Researcher: The target is a bacterial acylphosphatase, an enzyme that hydrolyses acyl phosphates. The site spans a helix, neighbouring strands and a loop, and the binder is a nanobody.

Target sequence: MRRCLKILVTGKVQAVGYRKYVQAQATQLDIEGTIQNINDGSVNILICGKSTNLDEFIDVLYKGTKGSKVENVLVEPLSQTKDFRGVFRIIGMGEE

Starting nanobody: EVQLVESGGGLVQAGGSLRLSCVASGIGASVDDMAWYRQPPGNERDWVATIFGRYKAEADSVKGRFTVSRDNAKNTLYLQMNSLEPEDTATYYCWDFGDGIWGQGTLVTVSS

The predicted pose of the binder on its target:
Amino acid sequence: MRRCLKILVTGKVQAVGYRKYVQAQATQLDIEGTIQNINDGSVNILICGKSTNLDEFIDVLYKGTKGSKVENVLVEPLSQTKDFRGVFRIIGMGEE
Amino acid sequence: EVQLVESGGGLVQAGGSLRLSCVASGIGASVDDMAWYRQPPGNERDWVATIFGRYKAEADSVKGRFTVSRDNAKNTLYLQMNSLEPEDTATYYCWDFGDGIWGQGTLVTVSS
């Protein structure tokens, strides 16, 4: 069953290769969506995919990169389903 | 048709505790992927907690005080609310990922 999530990741998660790491993992898990650095230092993620693949993806978010320190992964329902056309994209500028 | 029914709300003094329940019924009902929201008086609905597969998360404003859980055998979602504050006063709703269905809500009033 396809589900859509809005995820906020807090901690030391910018300028540590986190967005590229997450993009590679999402692609491998057949998850579509976006990942974006937020001005407060957090990372916002919008995703859709099979429920079991999303479950595995949350593990990926906690694991992170060698340089990251994930404090919290806040998982909310995404109220509108979105079509990301099968691609997981990094949005916006910033280090990584 | 899936239906969600919340219960366990009421009037409680600040510092108190309540446990909310949300029973899912109907063909195809499950509590595998669920969320709690709340709507304070005169305000918009806010996300409170999510249970998604084996993962759960609570909003920062309630983390450490509220705990989401479920009992799959009873098709019931729970919200354990401890150390309640007047700011927690709201109508609490459960929501399911499957059909995007809301319950009718249960009112929680926290007095000082």

How do they meet?

Modeller: All structures and binding outcomes here are predictions, with no affinity measurements behind them. Numbering runs sequentially along each chain, not by an antibody scheme. The binder's CDR1 and CDR3 meet target R3 and P77, while CDR2 reaches from target V75 to the helix carrying D55 and D59.

Researcher: The first step is G98->M, in CDR3, where glycine grazes target R3. What happens?

Modeller: A large predicted loss, with no reliable binding pose. There may be no room for a side chain, or the loop may need glycine's flexibility.

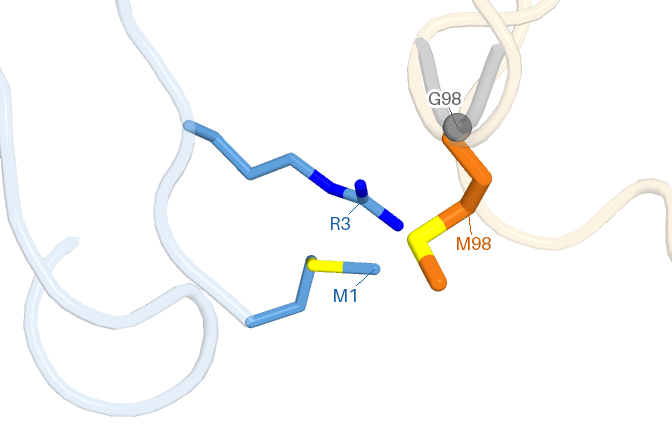
G98->M overlaid on the earlier pose near target M1 and R3, with the old side chain gray, the new one orange and target residues blue. Each close-up shows one of several predicted models, with close polar atoms joined by dashes; a bond that most other predictions lack is treated as absent in the text.

Researcher: And D99->E/G100->R? Neither CDR3 residue has a stable target contact.

Modeller: The pair ranks better and becomes the current lead. Binder R100 hydrogen-bonds to the backbone of target L78 and S79 and rests against T81, while E99 makes no lasting contact. Arginine's reach plausibly helps, though the mutations aren't separated.

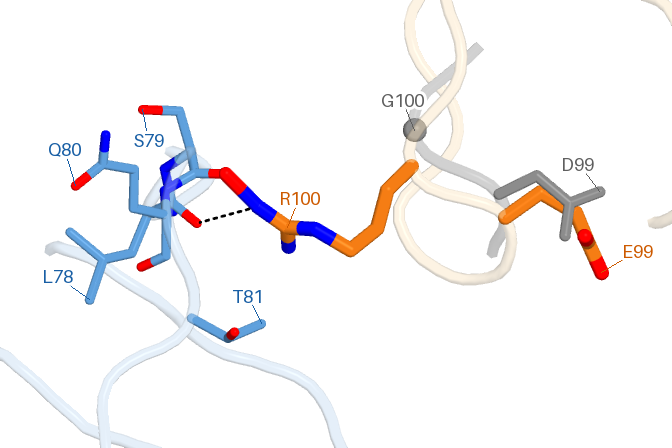
D99->E/G100->R beside target L78, S79, Q80 and T81.

Researcher: Next is R54->K/F97->I. Binder R54 forms a salt bridge with target D59, and F97 lies against target R3, L5 and P77.

Modeller: The ranking hardly moves, so the current lead stays. Lysine keeps the bridge, isoleucine retains R3 and P77 but not L5, and binder D33 gains a hydrogen bond to target S51. Preserving charge and hydrophobic character seems sufficient.

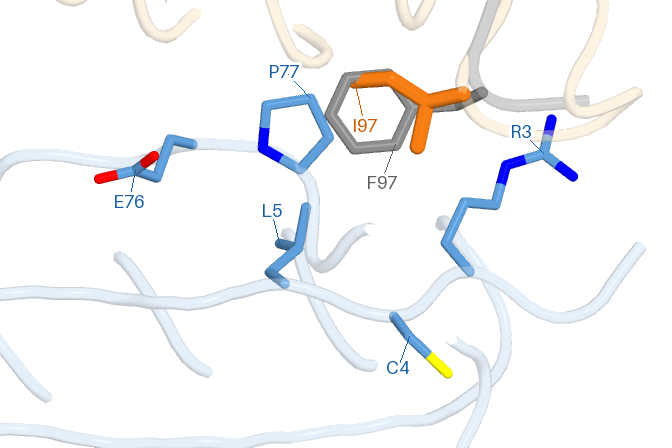
F97->I near target R3, L5 and P77.

Researcher: What about R54->K alone, at that bridge to target D59?

Modeller: Again it ranks level and isn't kept. Lysine still pairs with D59, suggesting either positive side chain serves here.

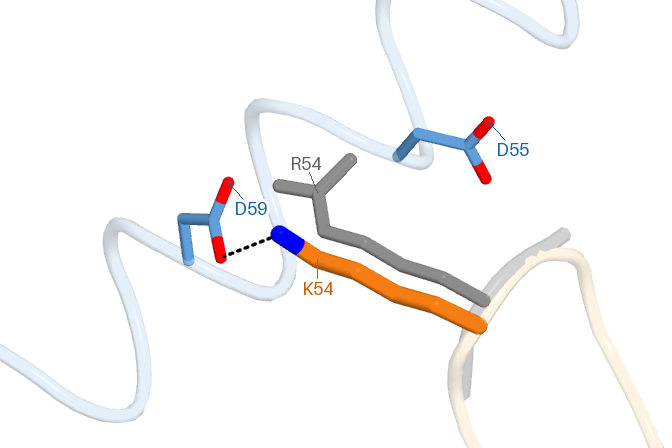
R54->K near target D55 and D59.

Researcher: T50->L changes a CDR2 threonine that touches target V75 and hydrogen-bonds to its backbone. How does it fare?

Modeller: Far worse than the current lead, and no pose is dependable. Leucine lacks the hydroxyl and adds bulk, probably a poor match for exposed strand backbone.

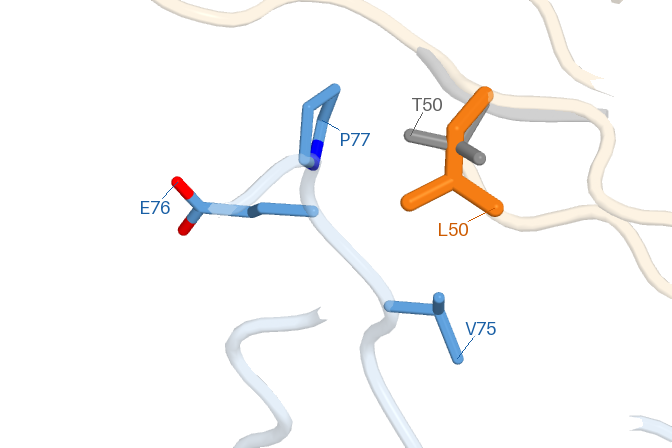
T50->L overlaid on the earlier pose near target V75, E76 and P77.

Researcher: In CDR1, D33->Y replaces the salt-bridge partner of target R3. The result?

Modeller: The predicted loss is large, leaving the pose uncertain. Tyrosine cannot balance arginine's charge, and its ring may crowd the site.

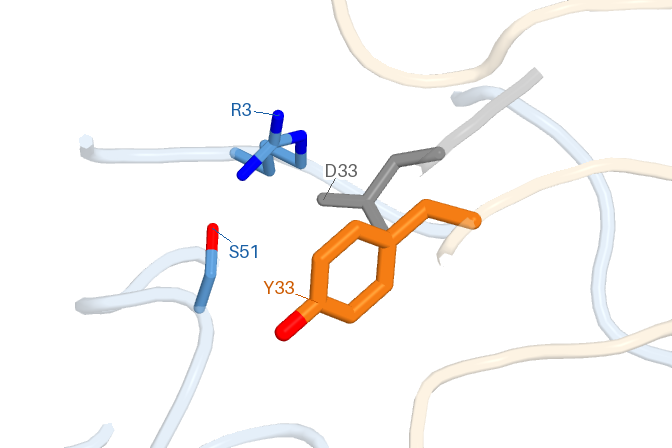
D33->Y near target R3 and S51.

Researcher: What does G98->H do, where glycine brushes target M1 and R3?

Modeller: It ranks far worse, without a trustworthy pose. Two chemically different replacements now fare alike, pointing to a need for glycine's size or backbone freedom.

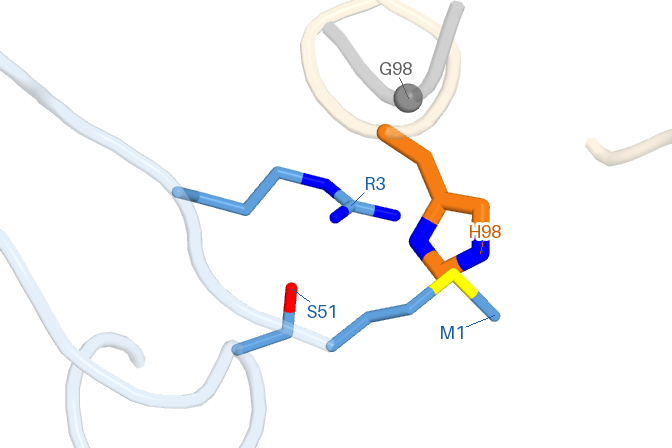
G98->H near target M1, R3 and S51.

Researcher: Now D33->Y/R100->I. The aspartate pairs with target R3, and the arginine holds the target's L78, S79 and T81.

Modeller: Another large predicted loss, with no settled pose. Isoleucine cannot supply arginine's hydrogen bonds, but D33->Y does comparable damage alone, so this says little about position 100.

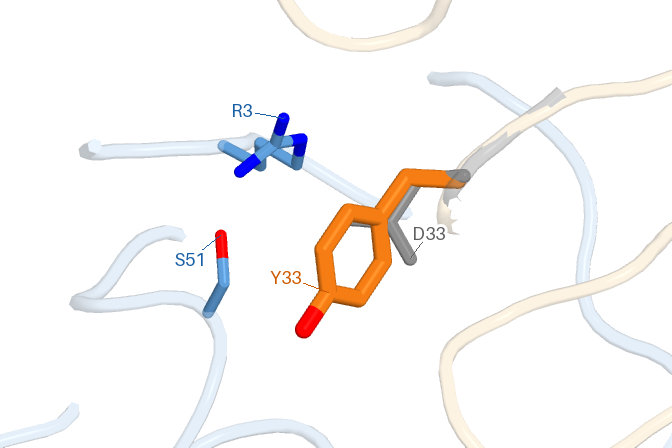
D33->Y near target R3 and S51.

Researcher: How about A57->S, where the CDR2 alanine leans on target L74?

Modeller: This brings a large predicted gain and becomes the current lead. Serine hydrogen-bonds to the backbone of target V73 and V75 and touches L74 and V75. Its hydroxyl likely satisfies the strand's exposed polar groups while adding little bulk.

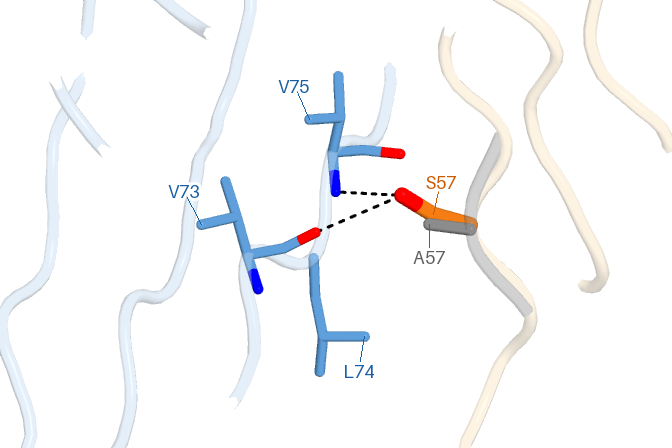
A57->S beside target V73, L74 and V75.

Researcher: G53->D alters a CDR2 glycine that just reaches target D55. What follows?

Modeller: It ranks far worse. The new aspartate presses against D55, so charge repulsion is the likely cause. Binder F97 also picks up target E76, while binder R100 loses target T81.

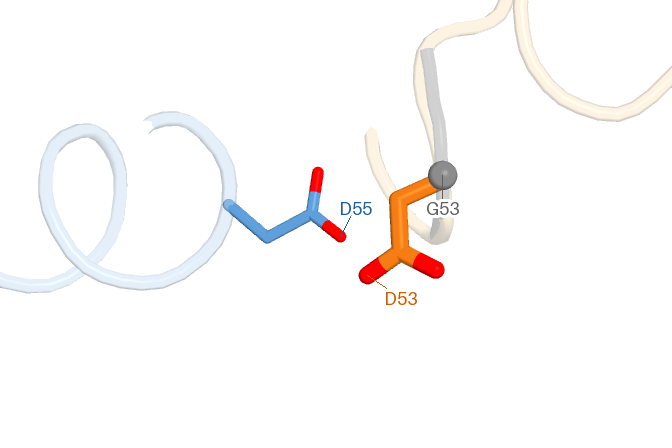
G53->D beside target D55.

Researcher: Then D33->N/R54->K. Binder D33 bridges to target R3, and R54 now bridges to both target D55 and D59.

Modeller: A predicted loss. Asparagine only skims target R3 and S51, lysine keeps just D59, and binder F97 adds target E76. Since lysine was neutral earlier, I suspect the missing charge at 33, though losing D55 could contribute.

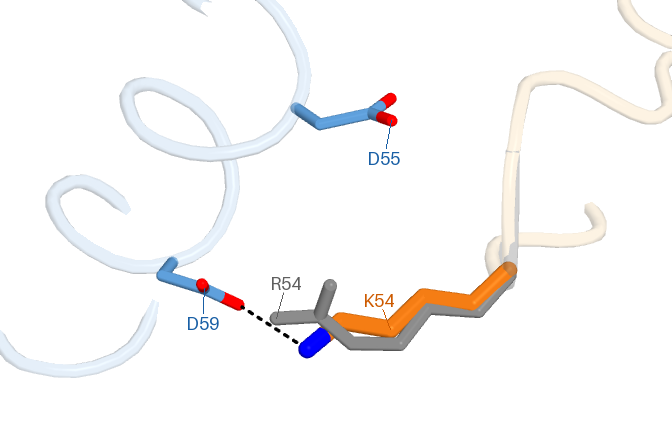
R54->K near target D55 and D59.

Researcher: And R54->Y/F97->Y? The arginine pairs with those same target aspartates, and the phenylalanine covers target R3, L5 and P77.

Modeller: The variant ranks far worse and has no convincing pose. Removing the positive charge or putting a hydroxyl into a largely nonpolar contact could each be responsible.

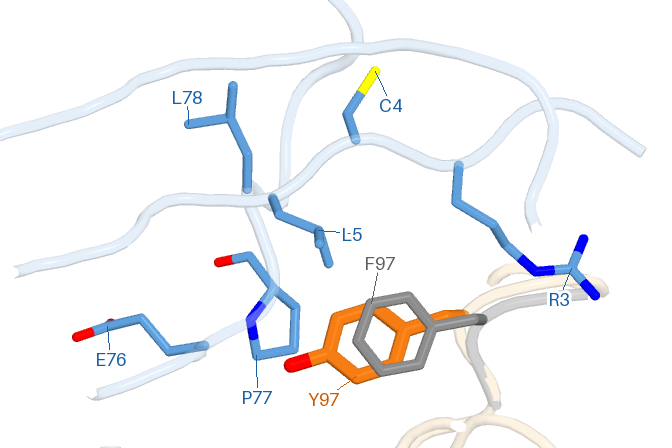
F97->Y overlaid on the earlier pose near target R3, L5 and P77.

Researcher: Consider F52->V/Y55->H. Binder F52 touches target R3, L5, S51, L54 and I58. Binder Y55 lies along target D55, I58 and Y62 and hydrogen-bonds to D59.

Modeller: A predicted gain makes this the current lead. Valine only brushes target D55, I58 and V75. Histidine keeps tyrosine's contacts, adds packing against D59, and hydrogen-bonds to the side chain and backbone of target D55.

Elsewhere, binder D33 bonds to target S51, binder R54 adds a backbone hydrogen bond with target D55, and binder T50 touches target P77 as binder Y37 loses it. Smaller side chains may let CDR2 settle against the helix, but neither mutation can be credited alone.

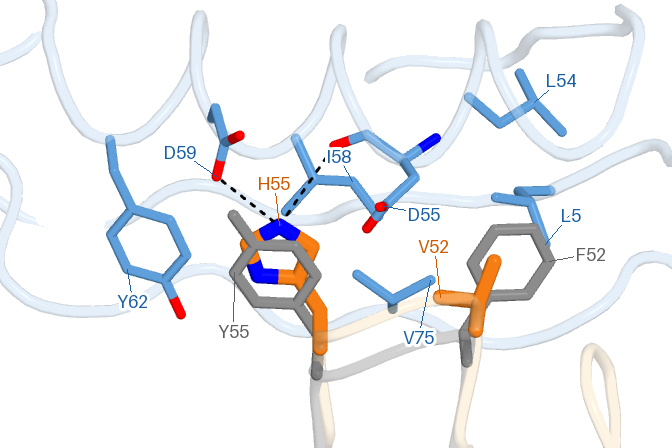
F52->V/Y55->H near target L5, D55, I58, D59 and Y62.

Researcher: What of H55->L/F97->Y? Histidine hydrogen-bonds to target D55 and D59, and phenylalanine sits on target R3, L5 and P77.

Modeller: The predicted loss is large, and no clear pose emerges. Leucine cannot make those side-chain bonds, but tyrosine at 97 appears in an earlier losing pair too, so the cause is unresolved.

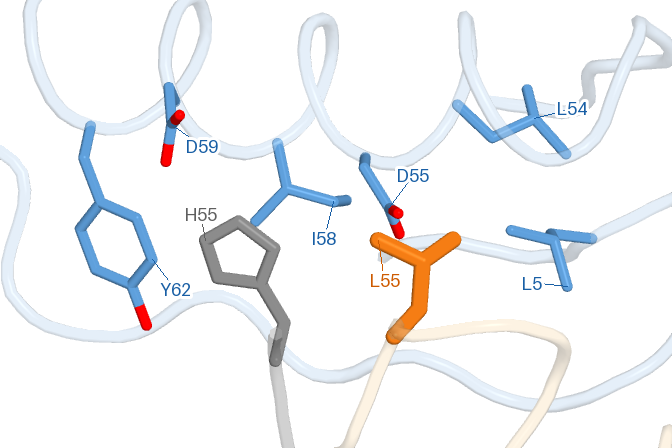
H55->L near target D55, I58, D59 and Y62.

Researcher: D33->G/S57->K changes the partner of target R3 and S51, and the serine bonded to target V73 and V75. How does it rank?

Modeller: Far worse, with the pose undetermined. Glycine gives up the salt bridge, and lysine is probably too long for serine's place against the strand. Either might suffice.

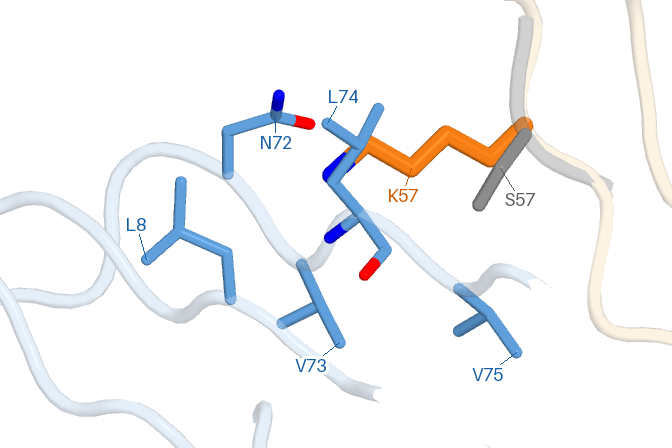
S57->K overlaid on the earlier pose near target V73, L74 and V75.

Researcher: And D33->N/F97->W? The aspartate holds target R3 and S51, and the phenylalanine meets target R3, L5 and P77.

Modeller: It shows a large predicted loss. Asparagine makes only faint contact. Tryptophan adds target L54, and binder V52 gains target L5, L54 and I58, but binder W47 loses target L74 and binder R100 loses target T81. The extra packing apparently cannot offset the lost salt bridge, and tryptophan's bulk may itself hurt.

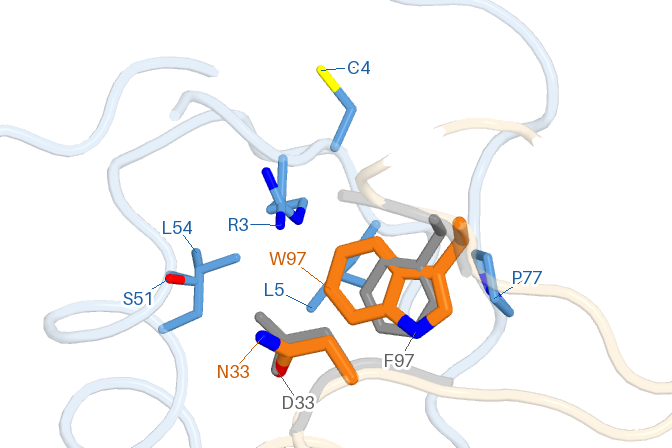
D33->N/F97->W near target R3, L5, S51, L54 and P77.

Researcher: What about H55->W, where histidine bonds to target D55 and D59 and touches I58 and Y62?

Modeller: It ranks worse and isn't kept. Tryptophan preserves the packing and the bonds to target D55 but loses the one to D59. That bond, or a more compact ring, probably matters.

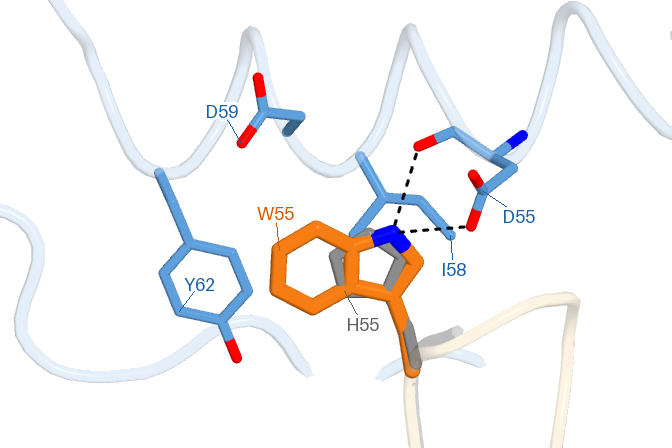
H55->W near target D55, I58, D59 and Y62.

Researcher: Which design comes out best overall?

Modeller: The one carrying F52->V/Y55->H/A57->S/D99->E/G100->R. It ranks far better than the start, and its predicted interface is confident.

Final nanobody: EVQLVESGGGLVQAGGSLRLSCVASGIGASVDDMAWYRQPPGNERDWVATIVGRHKSEADSVKGRFTVSRDNAKNTLYLQMNSLEPEDTATYYCWDFGERIWGQGTLVTVSS

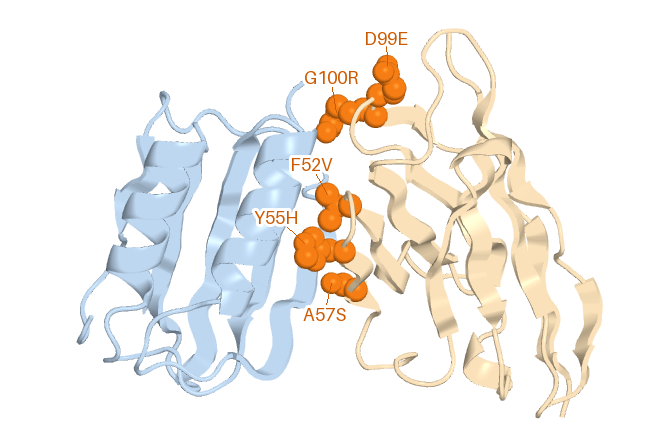
The whole final complex, with the target pale blue, the binder pale orange and side chains that differ from the start as orange spheres.

Researcher: So what does this target want from a binder?

Modeller: The predictions favor matched charges: aspartate at binder 33 for target R3, and arginine, or perhaps lysine, at binder 54 for the acidic helix. That helix also suits histidine at binder 55, which reaches both aspartates and comes paired with valine at 52.

Along the target strand, they favor small hydroxyl side chains, binder T50 and S57, bonding to the backbone. Binder A35, W95 and F97 cover target P77, with isoleucine apparently tolerated at 97. Framework W47 and K63 meet target L74 and N72 respectively, and binder R100, introduced with E99, reaches the loop at target S79.

They disfavor bulk at binder 98, leucine at 50, tryptophan at 55, a negative charge at 53, and giving up the charge at 33.